# A minibinder on the surface of a beta-lactamase fold protein

The surface we are looking at combines a run of loops, rich in proline and hydrophobic side chains, with a neighbouring helix that carries acidic residues. It belongs to a putative Zn-dependent hydrolase of the beta-lactamase fold family, and a 67-residue minibinder covers it with its first and third helices.

Here is the target: MKLTKYTHACIRLEKDGRVLVLDPGNFSESAEALGGAEAVLVTHEHPDHLDLPVVVEALQADGQLEIHAPAGVAAQLKEKAGGAASRIHTVDPGSSFEAAGFSVRSFGGQHALIHPQIPVVANIGYLIDENVYHPGDSFVVPDGISVKTLLVPLHAPWSKSAEVVDFVIGVRAPRAFQIHDGLLNENGLKIVEGHVQRIGAKYGTQYTHLAARESVEL

And here is the starting binder: MIDRREKYRSREKASRLLYEIQKAGADSEEAKRRIREQAEEIYAALIETGNFELARIFAQYVEILLN

Every structure and every effect of a mutation comes from computational prediction, not measurement. Each round changes the best design so far, which I call the parent. The target residues I mention are all numbered above 100, so lower numbers belong to the binder.

## The loop around P116

We begin with I64M, in helix 3, where isoleucine rests against the target's P116. In this mutant, predicted binding is diminished. The binder cannot be placed with confidence, so I can only suggest that flexible methionine fits the proline less well than a compact, branched side chain.

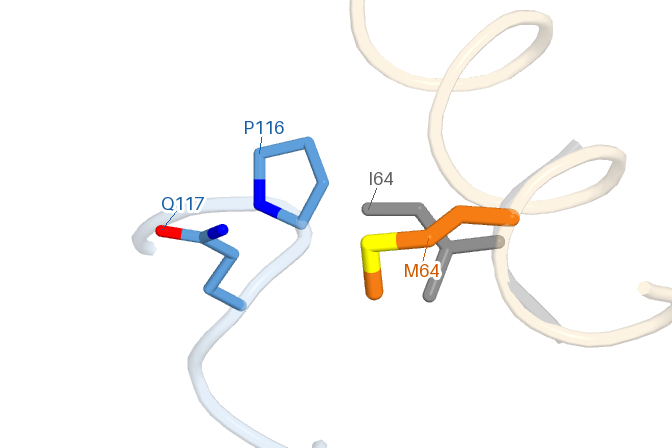
I64M laid onto the parent's pose, with the old side chain in gray, the new one in orange, and target P116 and Q117 in blue. Each close-up shows one of several predicted models, with close polar atoms joined by dashes; a bond that most other predictions lack is treated as absent in the text.

Round two is Y61Q. This helix 3 tyrosine touches L113, H115, P116 and V120, and hydrogen bonds to the backbone of H115 and I118. Computed affinity shows no real departure from the parent, which we keep. Glutamine touches P116 and Q117, and the binder shifts. Some K7 and Y8 contacts go, while R11 pairs with E163, S15 bonds to the H111 backbone and L18 reaches P116, perhaps in compensation.

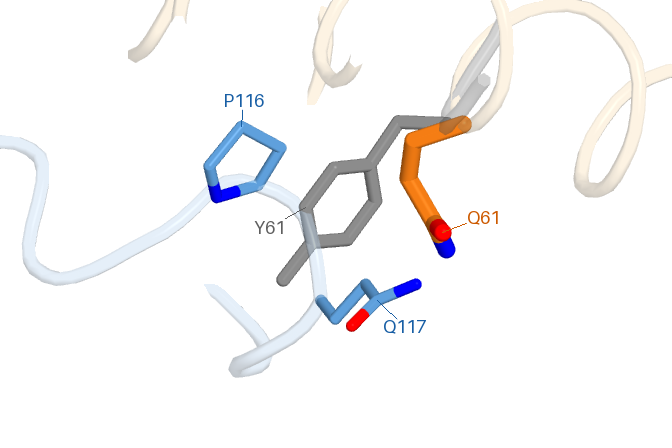
Y61Q beside target P116 and Q117, with the parent laid onto the new pose.

Next is Q22K, in helix 1, where glutamine lies against P119 and V120 and hydrogen bonds to the V120 backbone. The substitution is predicted to reduce affinity. No reliable pose emerges, but lysine may be a poor stand-in for the amide that makes this bond.

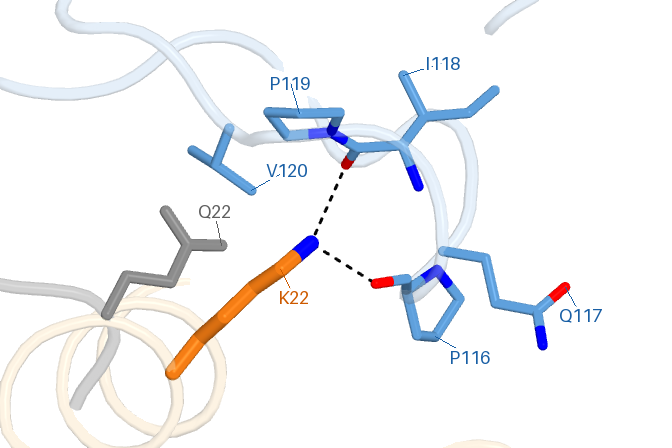
Q22K beside the target loop from P116 to V120.

Back in helix 3, Q60E changes another residue that leans on P116. The mutant's modelled binding is diminished, and its placement is uncertain. Glutamate has nearly the shape of glutamine, so the likely cost is putting a charge against a nonpolar ring.

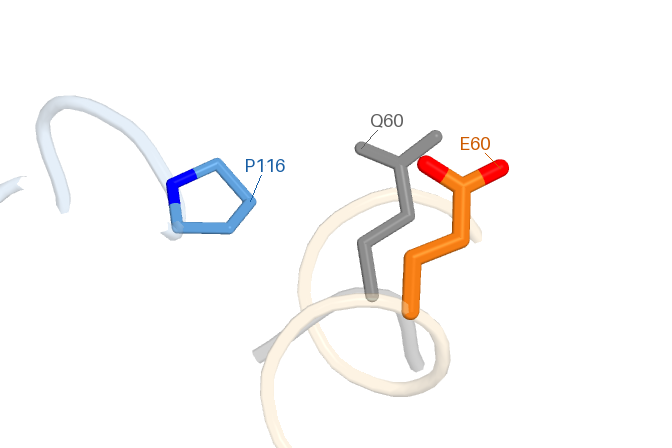
Q60E laid onto the parent's pose, next to target P116.

I57V shortens a helix 3 isoleucine that also touches P116. Here the affinity prediction is a decline from the parent. There is no dependable pose to inspect, though removing even one carbon could loosen the fit around the loop.

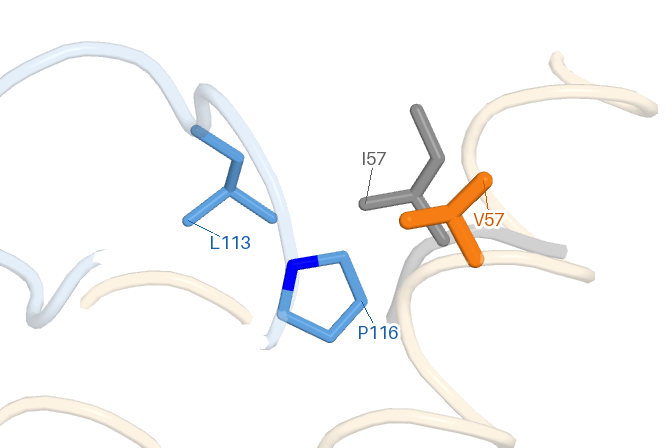
I57V laid onto the parent's pose, with target L113 and P116.

Y61F removes the hydroxyl from the tyrosine that lies along this loop and bonds to the H115 and I118 backbone. The substitution lowers predicted affinity and leaves the pose unresolved. Since glutamine is tolerated and phenylalanine is not, a polar group may matter here, although glutamine's result comes with a different pose.

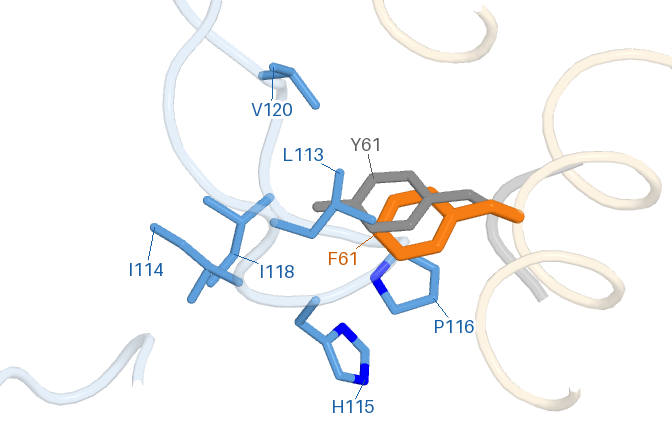
Y61F among target L113, I114, H115, P116, I118 and V120.

## The acidic helix and its neighbours

Still working from the starting design, we come to E53R. The helix 3 glutamate sits against the target's K160. In this mutant, predicted binding is greatly enhanced, and it becomes the parent. Arginine keeps the K160 contact and adds a salt bridge to E163, while the binder's R16 gains a backbone hydrogen bond with Q110. Looking only at the lysine, you might expect an acid to suit this spot, but E163 appears to be the charge that counts.

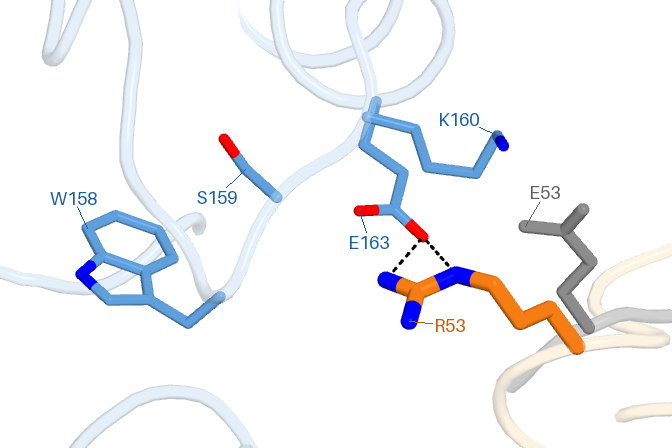
E53R with target W158, S159, K160 and E163.

R4D reverses a charge near the start of helix 1, where arginine touches I169 and lies close to the target's positive R172. Expected affinity is about level with the parent, so R4 stays. Aspartate makes no lasting contact, and relief from repulsion may simply cancel the lost packing.

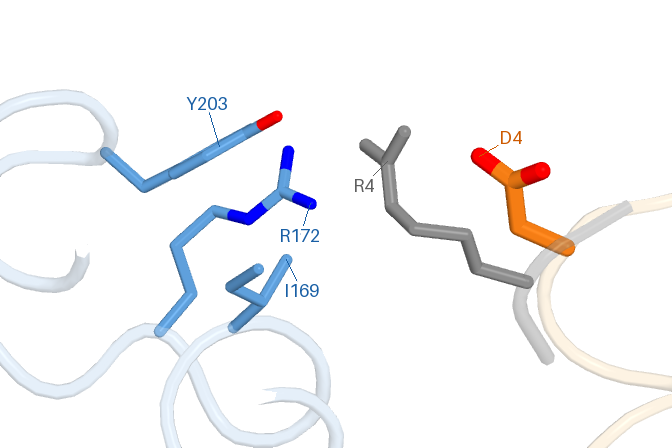
R4D near target I169, R172 and Y203.

R4Y puts an aromatic ring in that same spot beside I169 and R172. The substitution enhances predicted affinity, and we carry it forward. Tyrosine lies against both D166 and I169, plausibly removing the repulsion while keeping the packing. Its neighbours also rearrange: R5 reaches V141 and the P142 backbone, Y8 trades its G170 contact and D166 backbone bond for F139, and R11 loses its salt bridge to D166.

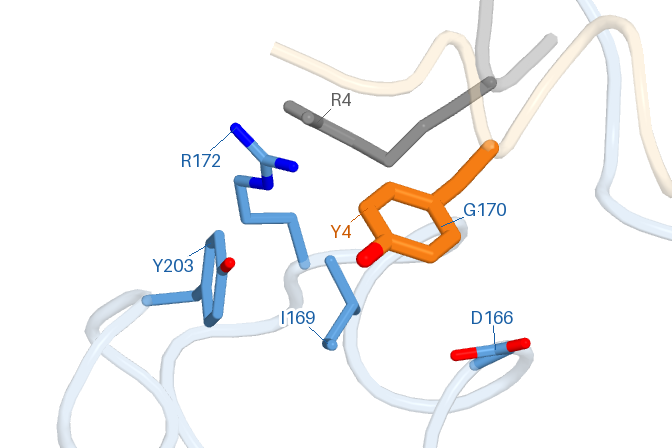
R4Y with target D166, I169, G170, R172 and Y203.

## Along the face of helix 1

With R4Y+E53R as the parent, round ten is S15Y, at a small serine that touches Q110. The mutant's computed binding is sharply diminished. Tyrosine actually touches more, adding A112 and L113, and contacts appear elsewhere, including R11 with D166. But R5 loses V141 and P142, and Y8 loses F139. I suspect the bulky ring changes how the whole helix sits.

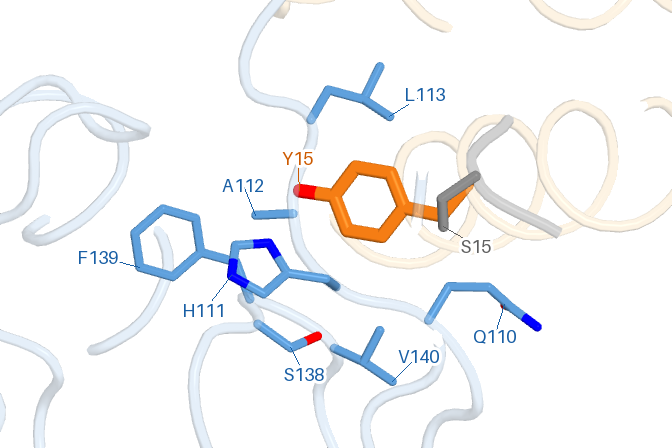
S15Y with target Q110 to L113 and S138 to V140.

R16K changes the next residue along, which contacts Q110 and shares a backbone hydrogen bond with it. Predicted affinity hardly departs from the parent, and we keep arginine. Lysine preserves both interactions, suggesting that either long, positive side chain will serve.

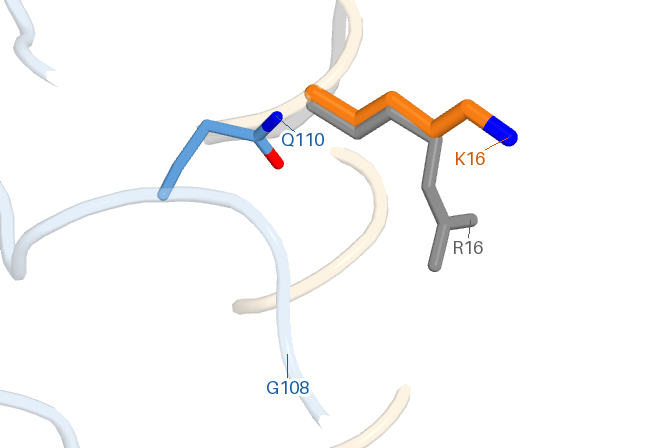
R16K beside target G108 and Q110.

Now take R11H. In this parent, the arginine lies against E163 and forms a salt bridge with it. The substitution is essentially neutral for modelled affinity and is not carried forward. Histidine touches A112 instead, and K7 settles against D166, so this particular salt bridge seems replaceable.

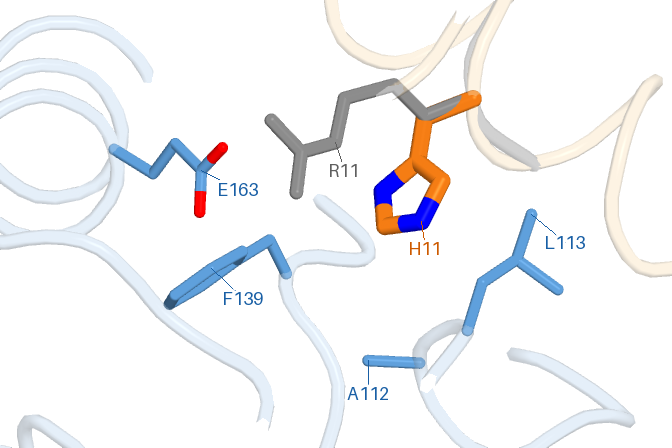
R11H with target A112, L113, F139 and E163.

Q22R returns us to the glutamine that touches P119 and V120 and bonds to the V120 backbone. In this mutant, predicted binding is greatly diminished. Arginine retains only P119. Together with the lysine result, this suggests that the site prefers a neutral amide to a longer, positive side chain.

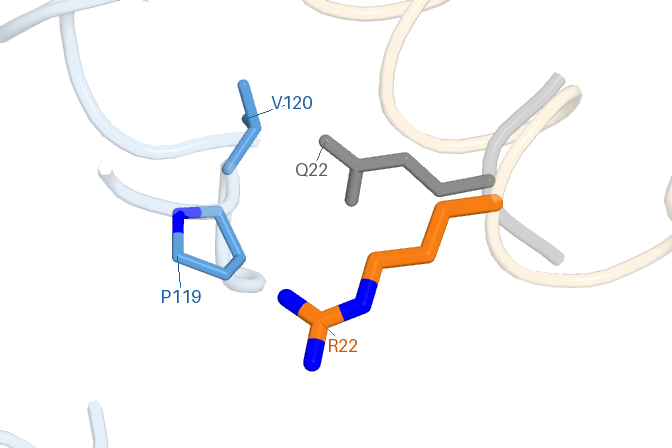
Q22R beside target P119 and V120.

Y4F takes the hydroxyl off the ring resting on D166 and I169. The computed affinity marks a decline from the parent. Phenylalanine touches the same two residues, so its own contacts do not explain the result. The effect may be indirect: Y8 regains its bond to the D166 backbone but leaves F139, and R5 lets go of V141 and P142.

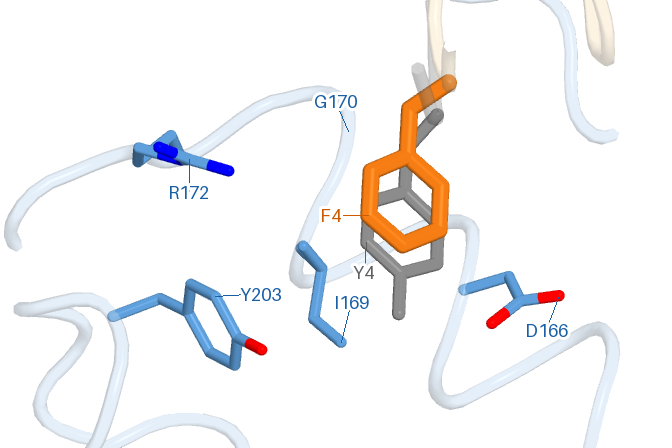
Y4F with target D166, I169, G170, R172 and Y203.

Y19N replaces a tyrosine that spans Q110, V120, V121 and A122. The substitution is predicted to reduce affinity severely, and no trustworthy pose remains. Asparagine is probably too short and too polar to cover this broad, largely hydrophobic patch.

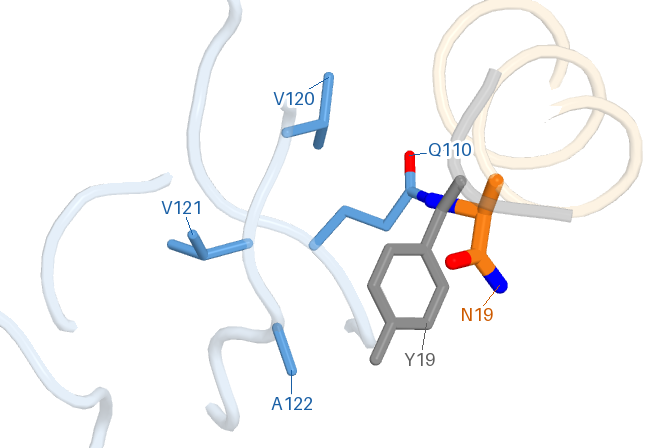
Y19N with target Q110, V120, V121 and A122.

## Between V141 and E163

Y8A trims a helix 1 tyrosine that touches F139, D166 and F167 and hydrogen bonds to the E163 backbone. The mutant's predicted binding is enhanced, making R4Y+Y8A+E53R the parent. Alanine sits against V141, K7 leans on D166, and R11 leaves E163 to bond with the F139 backbone, while R5 loses its bond to P142. A small side chain may let the helix settle more comfortably, and alanine also favors helical structure in general.

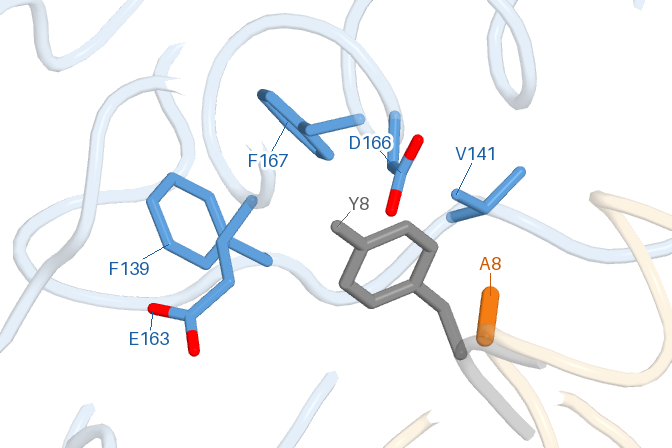
Y8A among target F139, V141, E163, D166 and F167.

In this background, Y4R puts arginine back where tyrosine touches D166 and I169. Expected affinity declines from the parent. Arginine keeps I169 and even forms a salt bridge with D166, but R5 loses a bond to the G170 backbone and K7 no longer rests on D166. The nearby positive charge of R172 may offset the new pairing.

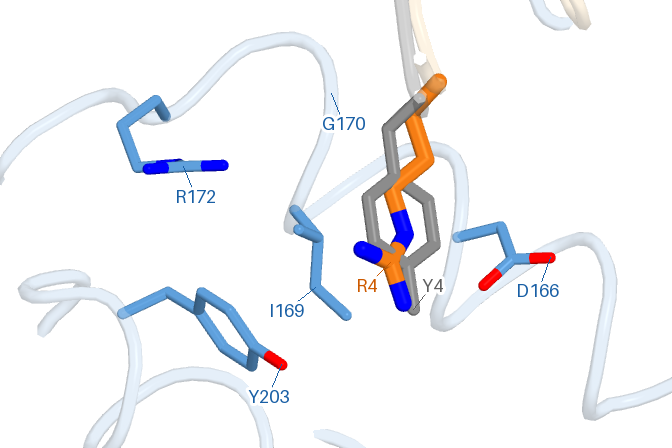
Y4R with target D166, I169, G170, R172 and Y203.

R53E restores glutamate in helix 3, where arginine now touches K160, pairs with E163 and bonds to the W158 backbone. The substitution greatly reduces predicted affinity. Glutamate finds no stable partner, R11 loses its F139 bond, and I57 loses contact with L113. Both directions of this swap point to a preference for positive charge near E163.

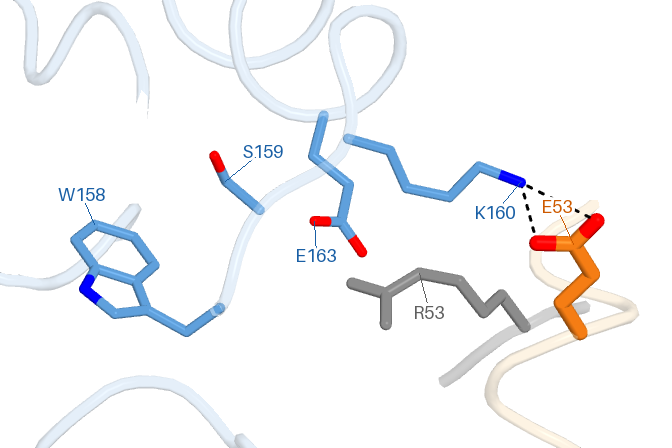
R53E with target W158, S159, K160 and E163.

## The interface as a whole

The best design of the series is R4Y+Y8A+E53R, which has a confidently modelled interface and is predicted to bind far better than the start.

Its sequence is: MIDYREKARSREKASRLLYEIQKAGADSEEAKRRIREQAEEIYAALIETGNFRLARIFAQYVEILLN

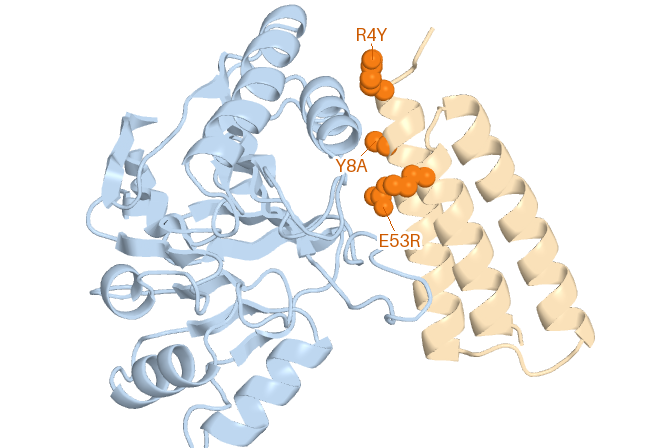
The whole final complex, with the target in pale blue, the binder in pale orange, and the side chains that differ from the start as orange spheres.

So what does this target want from a binder? Around its P116 loop, the predictions favor isoleucine at binder positions 57 and 64, neutral glutamine at 60, and a tyrosine at 61 that can bond to the backbone. Beside V120, they favor a broad tyrosine ring at 19 and a glutamine amide at 22. Toward the acidic helix, they favor arginine at 53 most strongly, along with tyrosine at 4 and a small alanine at 8. Positions 11 and 16 tolerate the alternatives tried.

The predictions argue most against glutamate at 53, a bulky ring at 15, a positive side chain at 22 and a short polar one at 19. They also disfavor subtler changes, such as shortening I57 or removing the hydroxyl from Y4 or Y61.